The target is a bacterial glyoxalase-like domain-containing protein.

Target sequence: MTQVARRMGAVFVDRCSQSWIVRDPDGNFWILPSAADGWRRRQPYDADKSDHLEPVPAHYRTMLGLPF

Starting antibody Fv, numbered sequentially along each chain: VH: QVQLVQSGAEVKKPGASVKVSCKASGYTFDDGGISWVRQAPGQGIEWMGWIIPKYGMTNYAQKVQGRVTMTTDRSTSTAYMDLRSLRSDDTAVYYCARMAGDDEDGEDELDRKDVWGQGTTVTVSS VL: DVVMTQSPLSLPVTLGQPASISCRSSQSVVDDDGDSSLNWFQQRPGQSPRRLIYKASNRDSGVPDRFSGSGSGTDFTLKISRVEAEDVGFYYCMQDFVLPWTFGGGTKVEIK

Predicted starting complex, target first:
Amino acid sequence: MTQVARRMGAVFVDRCSQSWIVRDPDGNFWILPSAADGWRRRQPYDADKSDHLEPVPAHYRTMLGLPF
Amino acid sequence: QVQLVQSGAEVKKPGASVKVSCKASGYTFDDGGISWVRQAPGQGIEWMGWIIPKYGMTNYAQKVQGRVTMTTDRSTSTAYMDLRSLRSDDTAVYYCARMAGDDEDGEDELDRKDVWGQGTTVTVSS
Amino acid sequence: DVVMTQSPLSLPVTLGQPASISCRSSQSVVDDDGDSSLNWFQQRPGQSPRRLIYKASNRDSGVPDRFSGSGSGTDFTLKISRVEAEDVGFYYCMQDFVLPWTFGGGTKVEIK
Repeated sequence: MTQVARRMGAVFVDRCSQSWIVRDPDGNFWILPSAADGWRRRQPYDADKSDHLEPVPAHYRTMLGLPF
Repeated sequence: QVQLVQSGAEVKKPGASVKVSCKASGYTFDDGGISWVRQAPGQGIEWMGWIIPKYGMTNYAQKVQGRVTMTTDRSTSTAYMDLRSLRSDDTAVYYCARMAGDDEDGEDELDRKDVWGQGTTVTVSS
Repeated sequence: DVVMTQSPLSLPVTLGQPASISCRSSQSVVDDDGDSSLNWFQQRPGQSPRRLIYKASNRDSGVPDRFSGSGSGTDFTLKISRVEAEDVGFYYCMQDFVLPWTFGGGTKVEIK
């Protein structure tokens, strides 16, 4: 059994702004503010204009309260 | 061997501050977030917030927002929790923990196991 | 905040007999993949907490197989198939689906 569809989401840090960046399972990118409600307050993020996204370990999904 | 060692017990008066330290050893400090929780006498466990050492990013529980500051010193692999404007209901054992994540993406075995400090008793009494 | 309610609060058990602890969340803790973000922790007397179970039913490394978790959505159970003396202590459920992470009030397991 594979979990491929479930694993399309990912977490990054934008090294320039030190902001949390999340790619959801649909492939959309979001920037999370550093507020307590980060995922709820997410804003669209233009990954095509990003200089550097640093992928981070999957356990940060839980720390950020991501639904995926 | 992965270990978190906390500073010793503290007795404080209302209105004071306390700064609890949490020294990590046996793993790369930058690779794991540190959560702080507390446990009041005879009561359950309350999450206070977390800090990511590599980036200094924090998230605080709303109940302590404004009174807590979590920091790290990456050169000594030490996390700190500073709680200000202490009240009697802040009396608790405070724990730091490197919380384990889930293993959905294939994982390092070091990241699957939670690691807890031994606890720091903070007593706030007039 | 998600309220986690445990029962019973105190559970005296005879050595070698099973124990069962219930946890209920005030709202669903099921993620988009159908996994329940529900954890069980053990706290032995005088010790720090230790996670036993994650995602409702998965045992952490080094946790004896006499511990098992079950349930989904809002209703969860921790079972100890045969209680041993070292199992004395408090047990807490915890949801990590949404911030703030919240714990149940705890269940004290003791030998009668």

All the complexes here are computer models, so both the structures and the binding outcomes are predictions rather than measurements.

Is the variant with VH M57F, VL D31F and VL W101N an improvement over the starting design? No, it is predicted to be a large step backward. VH M57 lies against target Q18, S19 and W20, VL W101 rests on target T62 and M63, and VL D31 grazes target P67. The variant cannot be placed reliably on the target. Disturbing those packed side chains is a plausible cause, and the starting design remains the parent sequence, on which the next step builds.

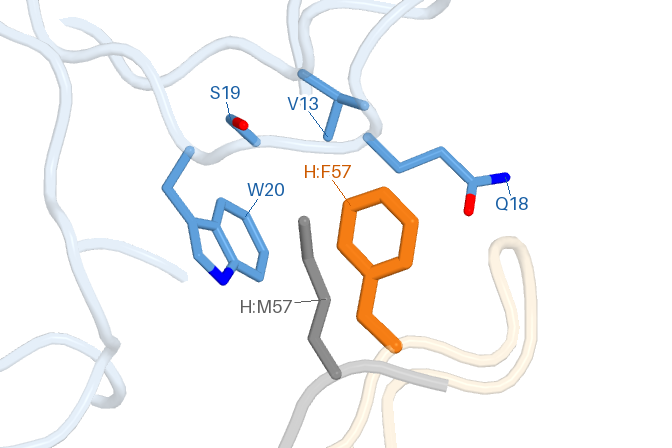
VH M57F near target V13, Q18, S19 and W20, with the old side chain gray, the new one orange and target residues blue. Throughout, dashed lines are the polar contacts of just the one model drawn; the description keeps to bonds found in a majority of the models.

What consequence do VH D103R, VL D35I and VL L99D have for binding? Predicted binding becomes much weaker. Neither aspartate has a steady target partner, while VL L99, in CDR-L3, brushes target A36, M63 and L64. No dependable complex emerges, but a carboxylate would probably suit those nonpolar neighbors poorly.

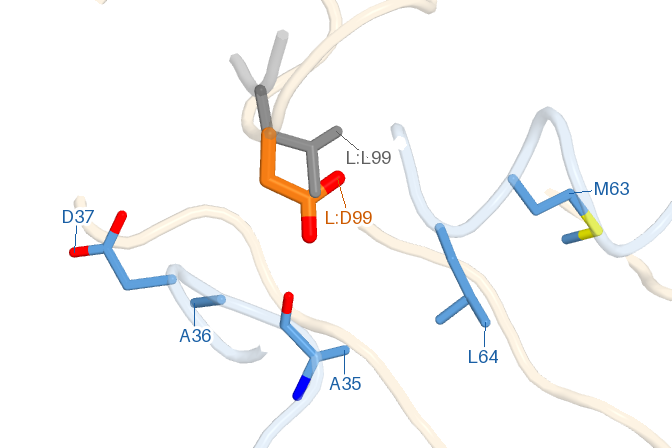
VL L99D beside target A36, M63 and L64.

Could you say whether the binder attaches better after VH Y55R, VL D31R and VL D35E? No, it is expected to attach less well. VH Y55, in CDR-H2, covers target V13 and V56 and hydrogen-bonds to target E54, whereas the VL aspartates make little or no contact. The new arrangement is uncertain, though arginine may be a poor substitute for a ring lying on valines.

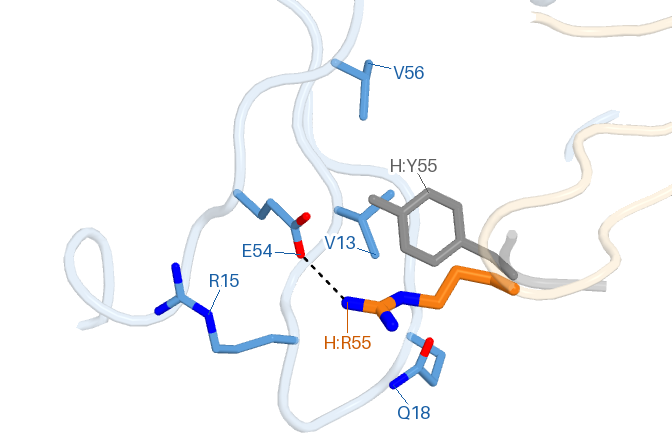
VH Y55R with target V13, R15, E54 and V56.

Which tag fits VH I52L with VL D31E and VL F97V: better, worse or tie? Worse, by a wide predicted margin. VH I52, in CDR-H2, nestles among target W20, Y60 and M63, while both VL residues only skim the area around target P67. Leucine branches differently from isoleucine and may fit badly, but without a trustworthy model that remains a guess.

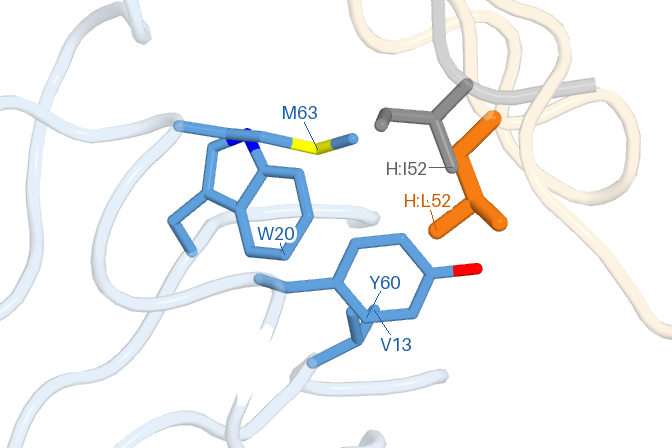
VH I52L among target W20, Y60 and M63.

Do you think VH D31Q and VH D103N leave the target bound more firmly? No, about as firmly, according to the prediction. VH position 31, in CDR-H1, grazes target H59 with either side chain, and VH position 103, in CDR-H3, has no lasting contact before or after. These negative charges seem dispensable, and the parent sequence stays as it is.

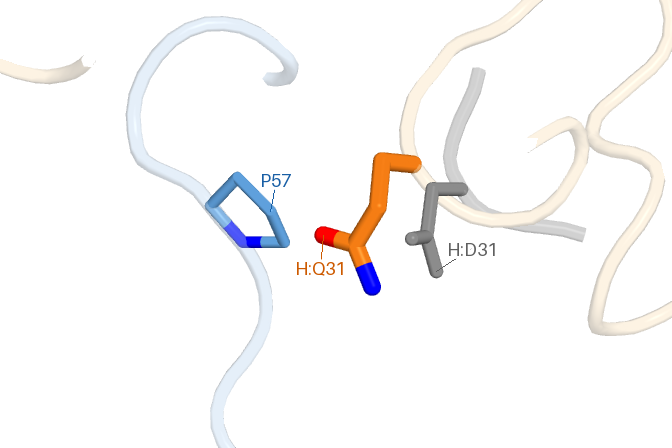
VH D31Q near target P57.

Are VL D31N, VL S37L and VL D96N an improvement over the parent sequence? Yes, a large predicted improvement, and all three are carried forward. In CDR-L1, VL N31 still brushes target P67 and VL L37, like the serine, has no steady partner. In CDR-L3, VL N96 keeps the packing against target T62, and nearby VL L99 now settles onto target A36. Neutral amides may be cheaper to shield from water than carboxylates, but the small contact changes do not explain so large a gain.

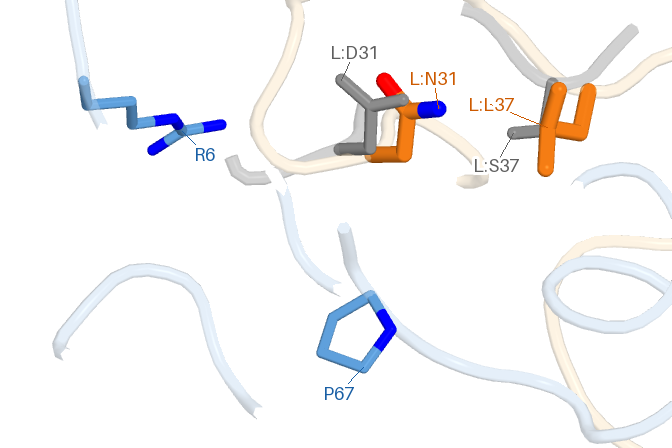
VL D31N and VL S37L with target R6 and P67.

What do VH K54E and VH L110I do to binding? Computed binding becomes stronger, and both join the parent sequence. VH K54, in CDR-H2, gives up its salt bridge to target E54, and the new glutamate hydrogen-bonds through its backbone to target R15. Next door, VH Y55 leaves target E54 and packs against target W20 and Y60, while VH W50 loses its contact with target W20. VH D30 gains a backbone hydrogen bond to target Y60, and VH position 110 loses a faint touch on target H59. The benefit may come from this resettling around the target's aromatic rings.

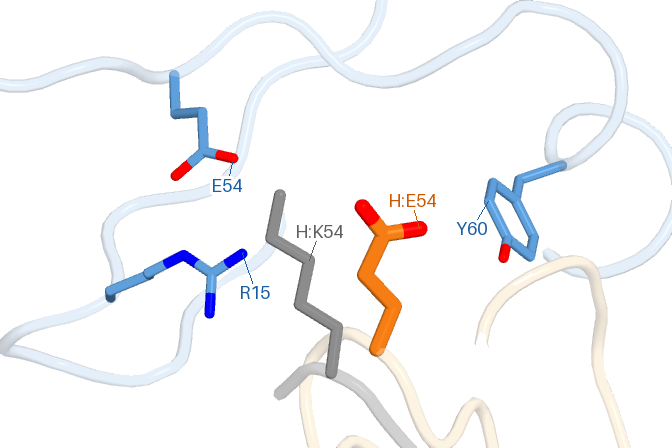
VH K54E with target R15, E54 and Y60.

Would you say the binder attaches better after VH G32S, VH D114Y and VL W101R? No, it is predicted to attach far less well. The arginine hydrogen-bonds to the backbone of target T62 and M63, residues the tryptophan packs against. VH S32 loses glycine's light touch on target Y60, and VH position 114 stays out of contact. New contacts form with target A36 and M63, but those of VH D30 with target Y60, VH Y55 with target W20 and VL N31 with target P67 go. The added bonds apparently cannot repay these losses.

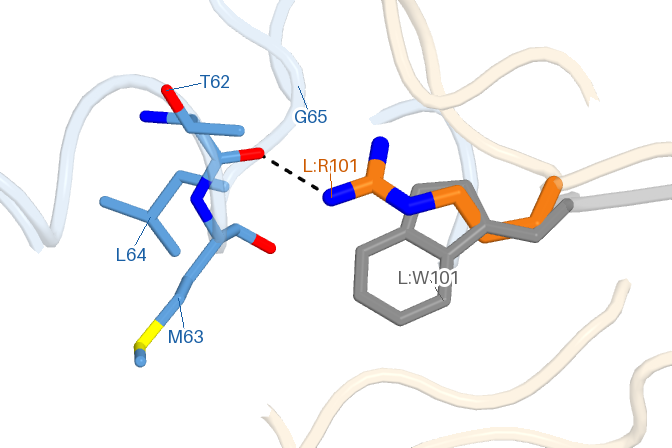
VL W101R beside target T62, M63, L64 and G65.

Is the variant with VH D102E, VH E104D and VL W101R better, worse or a tie? Much worse, in the model. In CDR-H3, VH E102 loses the aspartate's hydrogen bond to target T62, and VH position 104 trades a glancing contact with target A58 for one with target R6. VL R101 hardly reaches target T62 and M63. Loosening the hold on this helix from both chains is a likely cause.

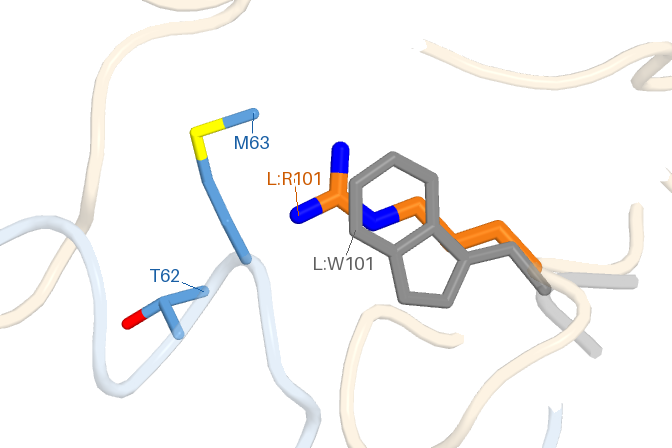
VL W101R with target T62 and M63.

Is the target held more firmly with VH D31L, VH G33K and VH D105N? No, the predicted hold is far weaker. In CDR-H1, VH D31 skims target H59 and Y60, and VH G33 skims target Y60 and M63. VH D105 has no steady partner in the parent sequence. The variant finds no convincing placement, perhaps because a long side chain crowds a spot where glycine takes almost no room.

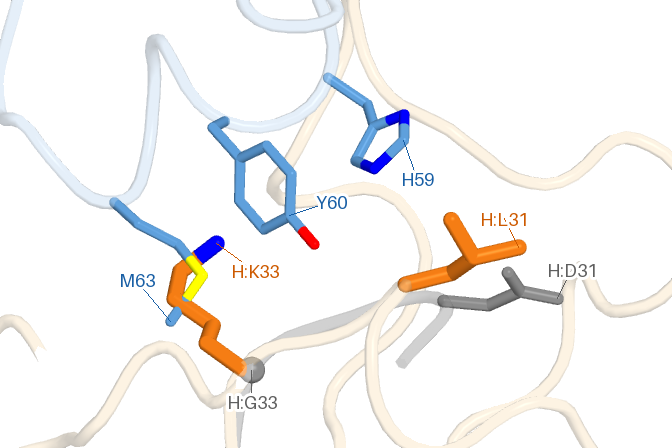
VH G33K and VH D31L near target H59, Y60 and M63, with the variant overlaid on the pose of the parent sequence.

Does pairing VH F29I with VL W101R improve on the parent sequence? No, the prediction is a major setback. VH position 29 has no steady target contact either way, and VL R101 exchanges the ring's packing for a hydrogen bond to the backbone of target T62. As in both earlier variants with this arginine, VH D30 loses its bond to target Y60 and VH Y55 comes off target W20. The repetition points to VL W101R, although VH F29I could also affect loop shape.

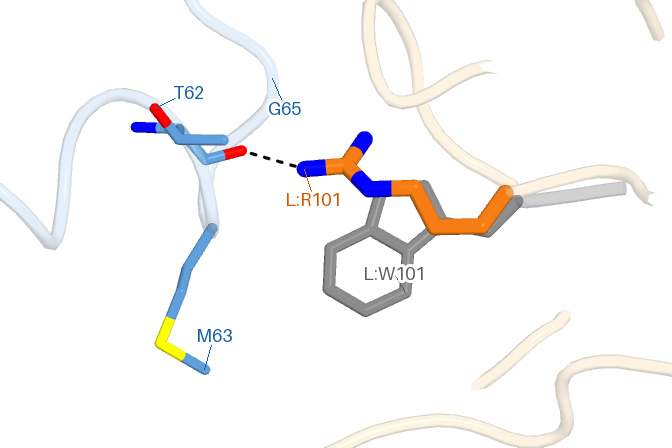
VL W101R near target T62, M63 and G65.

How does binding respond to VL L99F and VL W101I? Modeled binding becomes much weaker. VL F99 keeps leucine's contacts with target A36 and L64 and adds target G65, but VL I101 loses hold of target T62 and M63. Packing also disappears between VH Y55 and target W20, VH N59 and target A36, and VL N31 and target P67. Being hydrophobic seems insufficient at VL position 101, where tryptophan's reach and flat face probably matter.

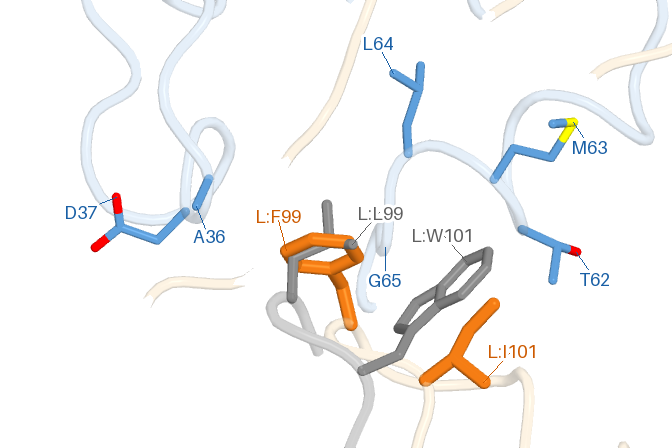
VL L99F and VL W101I with target A36, T62, M63, L64 and G65.

Can you tell whether VH D108S, VL D32R and VL F97N help the binder attach? No, predicted attachment is far poorer. VL R32 retains the backbone hydrogen bond with target P67 and reaches target P25 and F68. Its backbone also bonds to target R7, but the two positive charges end up close together. VL N97 gives up the ring's packing against target P67, and VH position 108 remains without a partner. Repulsion and a less covered proline may outweigh gains elsewhere, including a salt bridge from VH E54 to target R15.

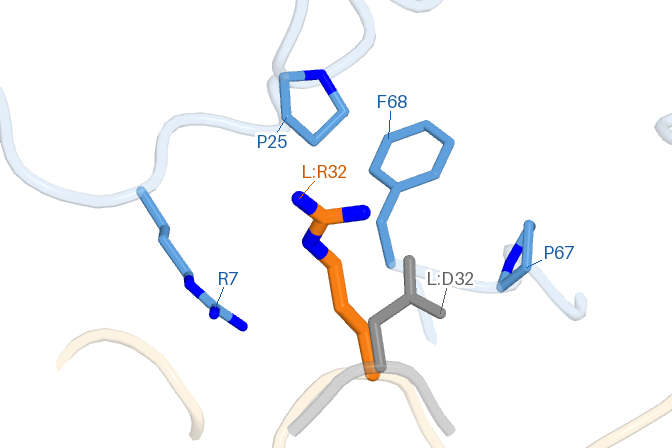
VL D32R among target R7, P25, P67 and F68.

How would you tag VH G33H, VH D102M and VL D32F: better, worse or tie? Worse, with a large predicted loss. VH H33 presses on target M63, which glycine only grazes, and VH M102 drops the hydrogen bond to target T62. VL F32 lies against target F68, abandoning the packing and backbone bond with target P67. The whole binder shifts, possibly to accommodate the added bulk, so no single replacement can be blamed.

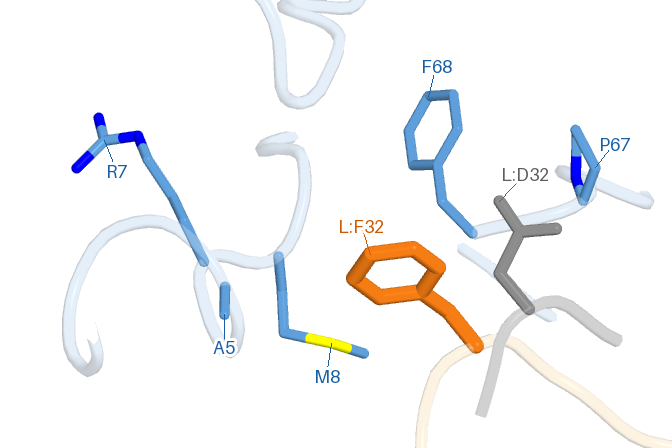
VL D32F near target R7, P67 and F68.

Would you expect VH M99E, VH A100G and VH K113D to leave the target bound more firmly? Yes, more firmly in the prediction, and all three enter the parent sequence. None of these CDR-H3 positions has a steady target contact beforehand. Now VH E99 lies against target M63, presumably through its methylene groups, VH G100 brushes target H59, and VH D113 still has no partner. The backbones of VH G101 and VH G32 gain hydrogen bonds to target H59 and Y60 respectively, and VH E54 forms a salt bridge with target R15. Glycine's flexibility may help the loop settle, though its effect is not isolated.

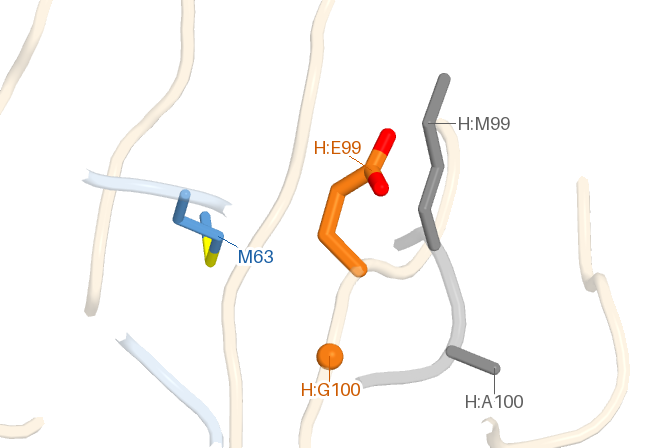
VH M99E and VH A100G beside target M63.

Is the variant with VH D102E and VL D33Y an improvement? No, it is predicted to be on par, and neither replacement is kept. VH position 102 now only grazes target H59 with either acid, so there is no bond to target T62 to lose. VL Y33 packs against target F68 where the aspartate has no steady contact, which suggests that an extra contact need not pay off.

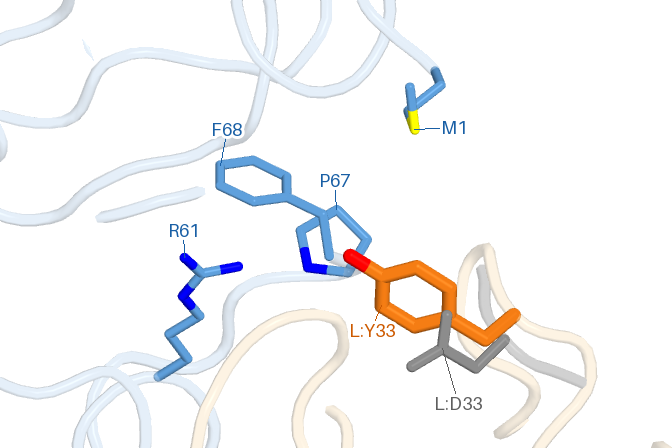
VL D33Y with target M1, R61, P67 and F68.

What happens to binding with VH Y55G and VL Q27W? It is predicted to become much weaker. VH Y55 spans target V13, R15, W20, V56 and Y60, whereas VL Q27 merely skims target R40. No reliable complex is obtained, but glycine has no side chain to cover that broad patch, making the missing ring the likelier cause.

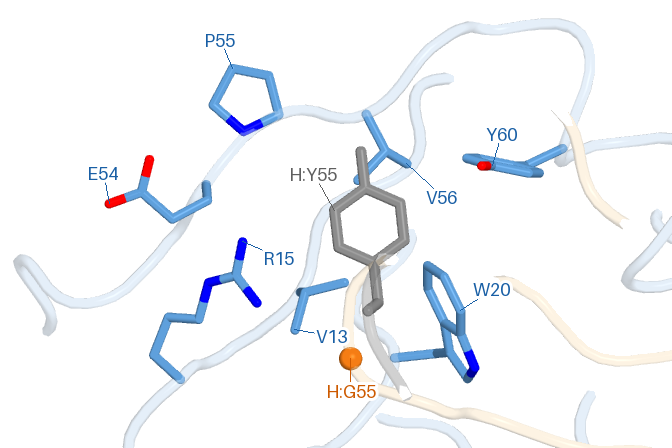
VH Y55G with target V13, R15, W20, V56 and Y60.

The best design overall, predicted to bind far better than the start, carries VH K54E, M99E, A100G, L110I and K113D together with VL D31N, S37L and D96N.

Final sequence: VH: QVQLVQSGAEVKKPGASVKVSCKASGYTFDDGGISWVRQAPGQGIEWMGWIIPEYGMTNYAQKVQGRVTMTTDRSTSTAYMDLRSLRSDDTAVYYCAREGGDDEDGEDEIDRDDVWGQGTTVTVSS VL: DVVMTQSPLSLPVTLGQPASISCRSSQSVVNDDGDSLLNWFQQRPGQSPRRLIYKASNRDSGVPDRFSGSGSGTDFTLKISRVEAEDVGFYYCMQNFVLPWTFGGGTKVEIK

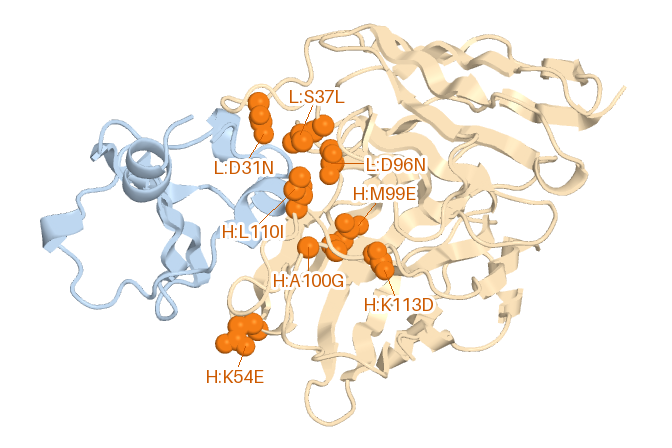
The whole final complex, with the target pale blue, the binder pale orange and the side chains that differ from the start as orange spheres.

The predictions favor a binder that covers target W20, Y60 and M63 and their neighbors with well-fitted nonpolar side chains. That means aromatic rings at VH W50, VH Y55 and VL W101, supported by VH I52, VH M57 and VL L99. Target P67 is held by the ring of VL F97, by VL N31 and by a backbone bond from VL D32.

Around this core, the models favor neutral amides at VL positions 31 and 96, a glutamate at VH position 54 facing target R15 despite nearby target E54, and another at VH position 99 against target M63. Glycines at VH positions 32, 33, 100 and 101 appear to let the loops approach target H59 and Y60.

Since the replacements all come in groups, the preference at any one position is an inference. With that caution, the predictions favor avoiding loss of the ring at VH position 55 or VL positions 97 and 101, reshaping of VH I52, bulk at VH position 33, an acid at VL position 99, and a positive charge at VL position 32 beside target R7.